# Editing an antibody against an Orc1/Cdc6 protein

The target is an Orc1/Cdc6 family replication initiation protein from Haloarculaceae.

Target, whose residues carry no prefix: MRDLVQSADAFEQFVLLAVAELETAGETPAHSYHVTQTAKAHLADIDRQPFGGVERQRVISALSQLADEGLLSDQKTESPTGKGRPGYELTGDPEEVLDVLSATDEFESYIETVRSS

Starting antibody Fv, numbered sequentially along its heavy (H:) and light (L:) chains: VH: QVQLVQSGAEVKKPGSSVKVSCKASGYPIKLYDMHWVRQAPGQGLEWMGIIEPYDGDTYYNQRFKGRVTITADESTSTAYMELSSLRSEDTAVYYCARYVQGIPGPAYWGQGTLVTVSS VL: DIVMTQTPLSLSVTPGQPASISCRSSQSLLSEKGNNLLHWYLQKPGQSPQLLIYKASNRASGVPDRFSGSGSGTDFTLKISRVEAEDVGVYYCMQTLQVPLTFGQGTKLEIK

Modelled complex:
Amino acid sequence: MRDLVQSADAFEQFVLLAVAELETAGETPAHSYHVTQTAKAHLADIDRQPFGGVERQRVISALSQLADEGLLSDQKTESPTGKGRPGYELTGDPEEVLDVLSATDEFESYIETVRSS
Amino acid sequence: QVQLVQSGAEVKKPGSSVKVSCKASGYPIKLYDMHWVRQAPGQGLEWMGIIEPYDGDTYYNQRFKGRVTITADESTSTAYMELSSLRSEDTAVYYCARYVQGIPGPAYWGQGTLVTVSS
Amino acid sequence: DIVMTQTPLSLSVTPGQPASISCRSSQSLLSEKGNNLLHWYLQKPGQSPQLLIYKASNRASGVPDRFSGSGSGTDFTLKISRVEAEDVGVYYCMQTLQVPLTFGQGTKLEIK
């Protein structure tokens, strides 16, 4: 897990941090819309903002990449209409994600907010 | 925290319509499906329909087909259920209810809205 | 439509004694993922329904461990190991396998 988190690009790491926040709050598996709104709410907490705005389609791409790399599991909810919704959750411990990403200066404020909540 | 706050009680004449609102707070309304359930006095629970607000798709209990319209307004975080051509047997408490993560079905319920249909 | 049948429809219990409520569905509620899509609700007098048990056997958050659910397929049971005064109300089973969602008729629990 640690090596995969470190090798992800900055936007993927930010999205992964948003999923870790949601999982710590008991809100996973999380739909891409929820992840997008969570990330947007914390964009001001990211020093320098090295990846510009947070667009839903970009978040969807990052979630898919993180799932392909094994950092996230994606699964459909069971819906009585037959449509189910994709949801994402960490494959590992959210605290490990926070620990690894705490070494990145840009994420320090966001991680502190998650931990003090 | 998640809260569903419904509009107040209504008294209606047969043949009219009622529109009950359900304001969601603590989460974006597009995240989770919203169910509507009613309960006639002294009776059990009856599912009316669901809106999947991400797509706007709706599914109705066939018993109400043609009389029920369920909508959601993301800008006001409010869901609506409109029941038309009211009859005395439509007298009931109407509930909105939300899905909870990992639980397929309504887990958070509004306080209920009494609709009385009388001549 | 999936028909949900509860028995008994009314139950009078001495405080501290166990209670058992049965729910039977007209078809299997087992999903392709292996989940039993059957849930239990309690509606206390004058209140909205509240979720007790989801997916047949999982207690919802804040529900005391004297409540337990069991069963699979078409036959499900809710048990209360020691009934307390706060447990009075109407218990409903409900399925979410397919639309329309359907409830059992309800079981009214009273204290003797």

All structures and binding effects here are computed predictions, with none measured in a laboratory.

## Round 1

What happens to binding if we go with H:L31V, H:Y54F and L:L101Y? It is predicted to weaken, so the starting design remains our template, the best design so far.

In the template, H:L31 rests against Y33 and H34, H:Y54 touches H31 and hydrogen-bonds to R56, and L:L101 meets P80. The edits shorten the first, remove the second's hydroxyl and enlarge the third. The variant cannot be placed reliably, leaving the cause open.

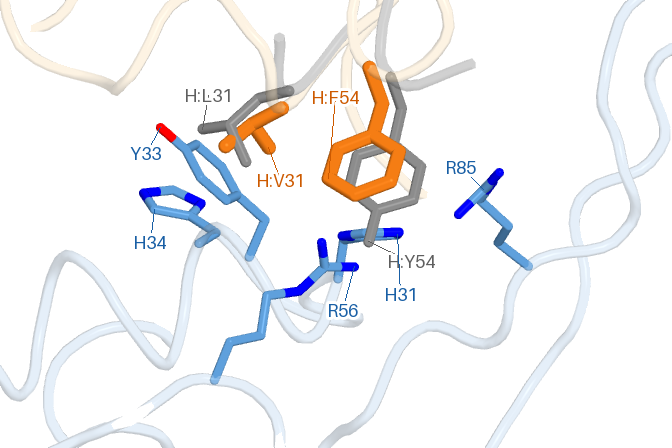
H:Y54F and H:L31V near H31, Y33, H34 and R56, with old side chains gray, new ones orange and target residues blue. The close-ups each come from a single predicted structure, whose polar contacts are dashed; only those that persist from model to model count as bonds in the text.

## Round 2

Would you expect H:I50L with L:T96L to strengthen, weaken or preserve binding? They strengthen it, by this prediction, and both enter the template.

H:I50 had no stable contact, whereas leucine, branching farther from the backbone, reaches T81. L:96 only grazes P80 either way. Elsewhere, H:Y54 shifts its packing from R56 to R85, H:Q101 gains E27, and H:K30 loosens from Y33. The T81 contact may help, but neither edit is tested alone.

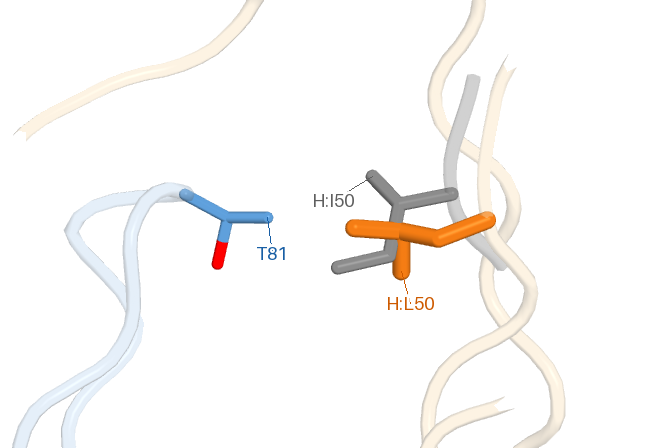
H:I50L beside T81.

## Round 3

Does the variant with H:L31Q and L:L97T retain less affinity than the template? Yes, it is predicted to retain less, and we set it aside.

L:L97 only brushed P80, while H:L31 lay against Y33 and H34. Polar glutamine may suit those rings less well, though the new contacts are too uncertain to tell.

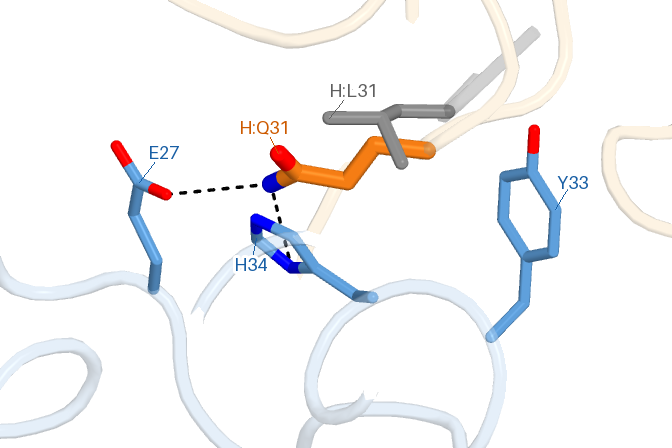
H:L31Q with E27, Y33 and H34.

## Round 4

Is binding lost with H:K30Y, H:D55R and L:N35H? Yes, predicted binding declines, and the template stands.

H:K30 grazed Y33, H:D55 formed salt bridges with K83 and R85, and L:N35 hydrogen-bonded to E78. No dependable arrangement emerges for the variant, but arginine facing two positive residues plausibly turns attraction into repulsion.

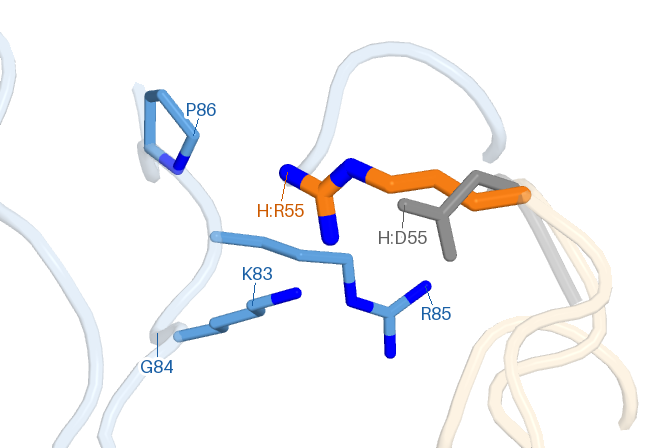
H:D55R near K83 and R85, with the old binder laid onto the new pose.

## Round 5

What becomes of binding with H:K30R and H:Y32P? It gets weaker in the prediction, so neither is kept.

Arginine preserves the charge of H:K30, which hardly met Y33. Proline removes the hydroxyl through which H:Y32 could bond to E27, and it constrains the loop's backbone. Either effect could hurt, but the modelled complex is unreliable.

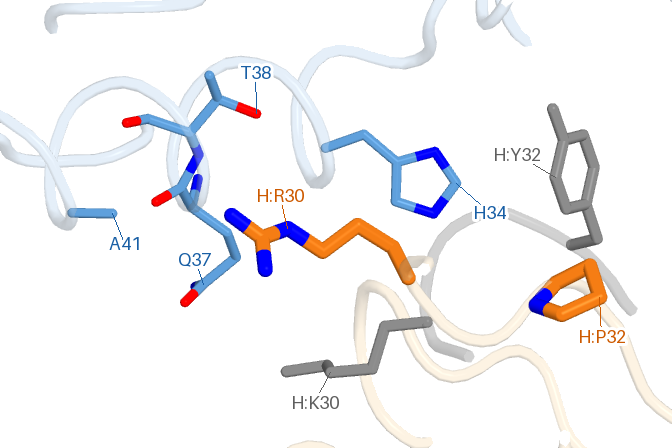
H:K30R and H:Y32P near H34, Q37 and T38, with the old binder superimposed on the new pose.

## Round 6

What is your estimate for L:L101V: stronger, weaker or preserved binding? Roughly preserved, by this computation, and the template keeps leucine.

Valine still sits against P80, and L:L96 now settles there too. A smaller aliphatic side chain apparently suffices for the proline's nonpolar ring.

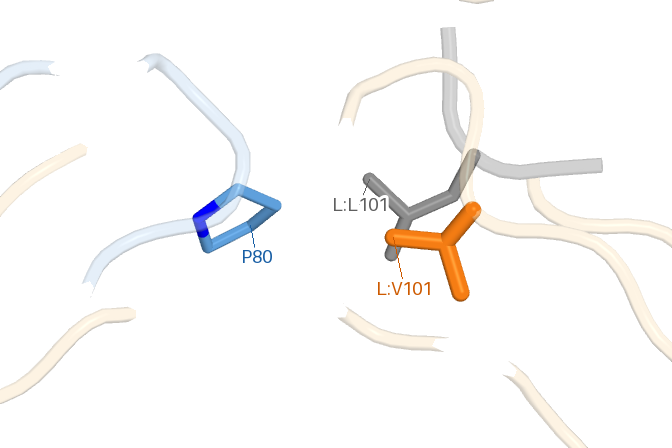
L:L101V beside P80.

## Round 7

Do H:L31F, L:S31G and L:L96K leave less affinity than the template has? Yes, far less is predicted, and all are dropped.

Phenylalanine adds bulk where H:L31 met Y33 and H34, glycine removes the L:S31 side chain that bonded to E78, and lysine brings charge to the fringe of P80. Without a trustworthy structure, these possible costs remain inferences.

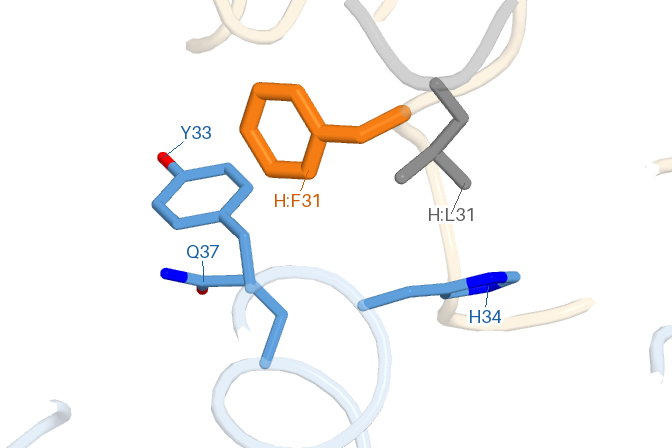
H:L31F with Y33, H34 and Q37.

## Round 8

Is binding lost with H:Y59F? No, it is predicted to stay about the same, and the template is unchanged.

Both rings lie against T81, suggesting that the hydroxyl is dispensable. H:K30 also regains its contact with Y33, with no evident net benefit.

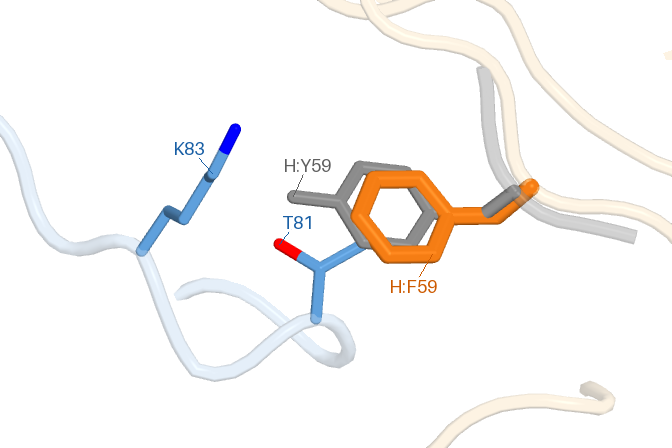
H:Y59F near T81 and K83.

## Round 9

What happens if we choose H:P104L, L:K33Q and L:L96T? Predicted binding improves greatly, and the template takes all three, restoring the original threonine at L:96.

H:P104 had no lasting contact, but leucine leans on E78. L:Q33 keeps the lysine's hydrogen bond to the K76 backbone and its contact with E78, while L:96 still skims P80. H:L31 gains Q37, H:Y32 trades its E27 hydrogen bond for packing against E27 and H34, and H:E52 loses its salt bridge to R85. Leucine's reach and freer backbone offer a plausible explanation, though the credit belongs to the set.

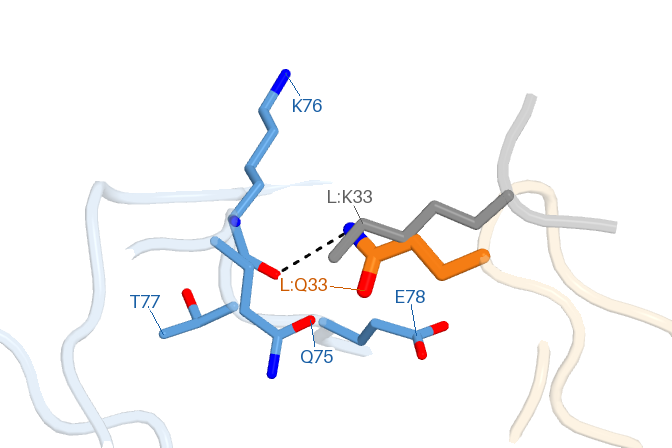
L:K33Q alongside K76, T77 and E78.

## Round 10

Would H:V100N, H:L104N and L:Q98F strengthen, weaken or preserve binding? They weaken it, by this prediction, and are discarded.

H:N104 only grazes E78, losing the leucine's packing. H:100 stays marginal at E27, as does L:98 at P80. H:E52 regains R85 but loses its T81 hydrogen bond, and H:Q101 comes away from E27. This heavy-chain loop may prefer its nonpolar side chains.

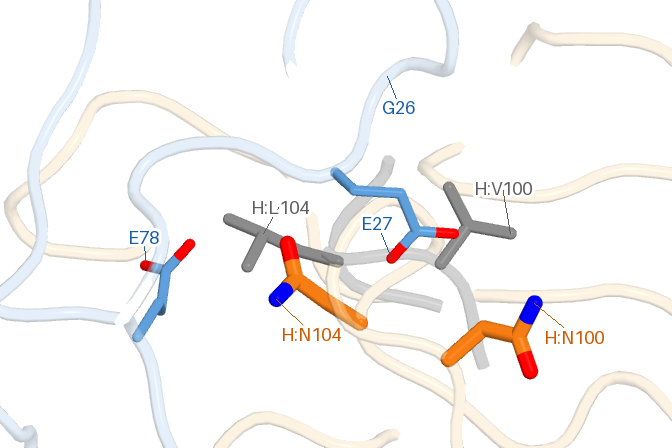
H:V100N and H:L104N with G26, E27 and E78.

## Round 11

Does a variant carrying L:S31R and L:L101F hold less affinity? Yes, its predicted affinity is far lower, so we keep the template.

L:S31 hydrogen-bonded to E78, and L:L101 rested on P80. Arginine might seem a natural partner for glutamate, but both replacements are larger and may crowd this target loop. Their contacts cannot be assigned with confidence.

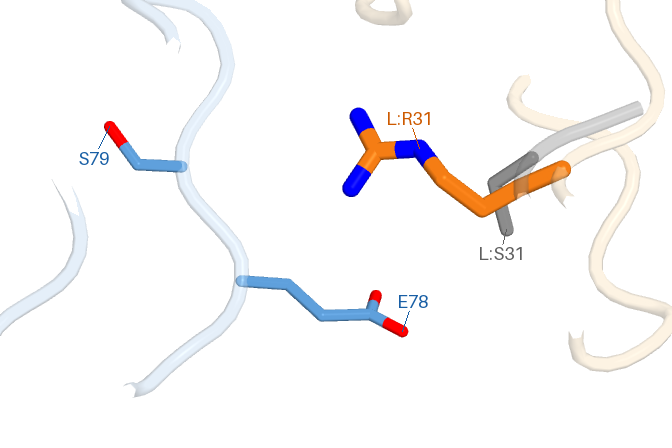
L:S31R near E78 and S79, with the old binder overlaid on the new pose.

## Round 12

Is binding lost with H:V100T? Yes, predicted binding falls steeply, and valine stays.

Both side chains merely brush G26 and E27, so their direct contacts do not explain the drop. As with asparagine in round 10, however, neighboring H:Q101 loses its packing against E27. Threonine is nearly valine's shape, which suggests that a nonpolar side chain here helps position the loop.

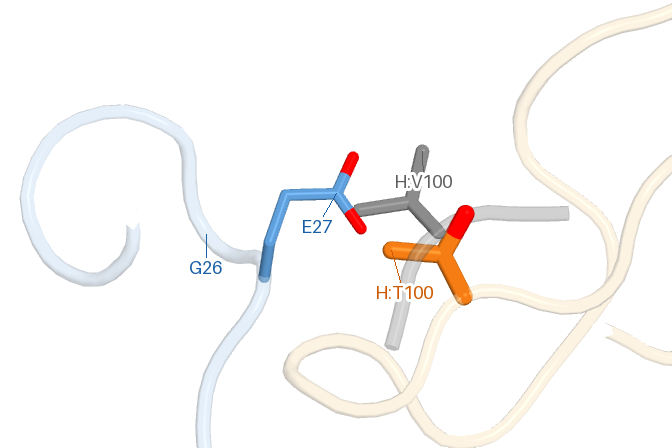
H:V100T beside G26 and E27.

## Round 13

How does binding respond to H:D57W, L:Q33H and L:V99L? It is predicted to get much weaker, and none is carried forward.

H:W57 touches T81 but gives up the salt bridge to K83. L:H33 keeps E78 but loses the K76 backbone bond. L:L99 contacts P80 and T81 without valine's backbone hydrogen bond to P80. H:D55 also loses R85, and H:Y59 loses T81. Added bulk seems a poor exchange for these polar links.

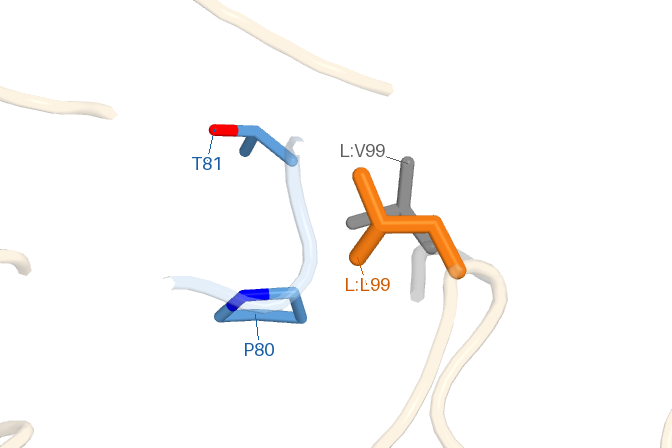
L:V99L with P80 and T81.

## Round 14

What would you estimate for H:Y32K: stronger, weaker or preserved binding? Stronger, by this prediction, and lysine joins the template.

Tyrosine lay against E27 and H34. Lysine keeps only H34, with no salt bridge to E27. Meanwhile, H:P28 gains E21, L22 and A25, although H:L31 loses H34 and Q37, and H:E52 loses its T81 bond. The slimmer, flexible side chain may let the loop settle against the target's helix.

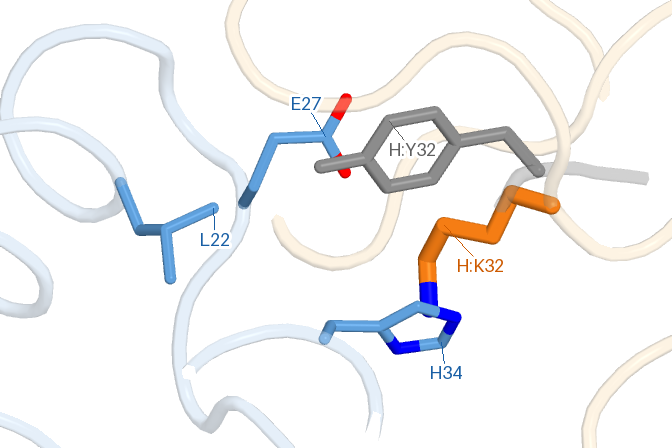
H:Y32K near L22, E27 and H34.

## What this target wants

The best design carries H:Y32K, H:I50L, H:P104L and L:K33Q. It is predicted to bind far better than the start, with moderate confidence in its interface.

Final sequence: VH: QVQLVQSGAEVKKPGSSVKVSCKASGYPIKLKDMHWVRQAPGQGLEWMGLIEPYDGDTYYNQRFKGRVTITADESTSTAYMELSSLRSEDTAVYYCARYVQGILGPAYWGQGTLVTVSS VL: DIVMTQTPLSLSVTPGQPASISCRSSQSLLSEQGNNLLHWYLQKPGQSPQLLIYKASNRASGVPDRFSGSGSGTDFTLKISRVEAEDVGVYYCMQTLQVPLTFGQGTKLEIK

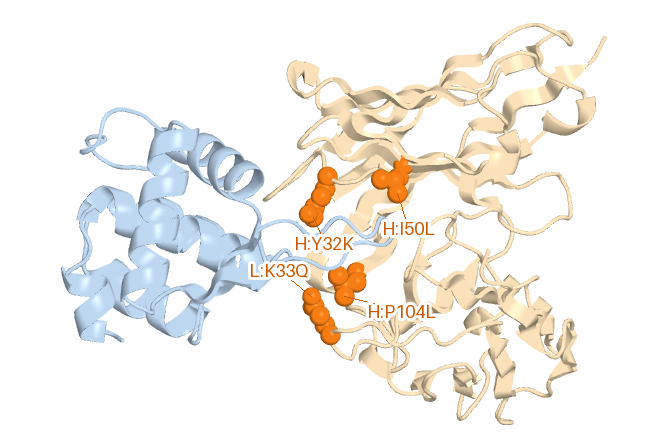
The final complex, with the target pale blue, the binder pale orange and side chains that differ from the start as orange spheres.

The predictions favor acidic H:E52, H:D55 and H:D57 facing the basic patch of K83 and R85, with aromatic rings at H:54 against H31, Y33 and R85 and at H:59 against T81. Around K76 and E78, they favor neutral hydrogen-bonding residues at L:31, L:33 and L:35, together with leucine at H:104. P80 suits modest aliphatic side chains at L:99 and L:101, with the backbone bond from L:V99 intact.

Across the site, the predictions favor lysine over tyrosine at H:32, with nonpolar H:P28 and H:I29 against L22. H:R98 pairs with E27, and valine at H:100 appears to support H:Q101 there.

The clearest thing to avoid is a polar replacement at H:100. Replacing H:L31, L:S31 or the aspartates at H:55 and H:57, or putting an aromatic ring at L:101, is also disfavored in the predictions, although those edits appear only alongside others.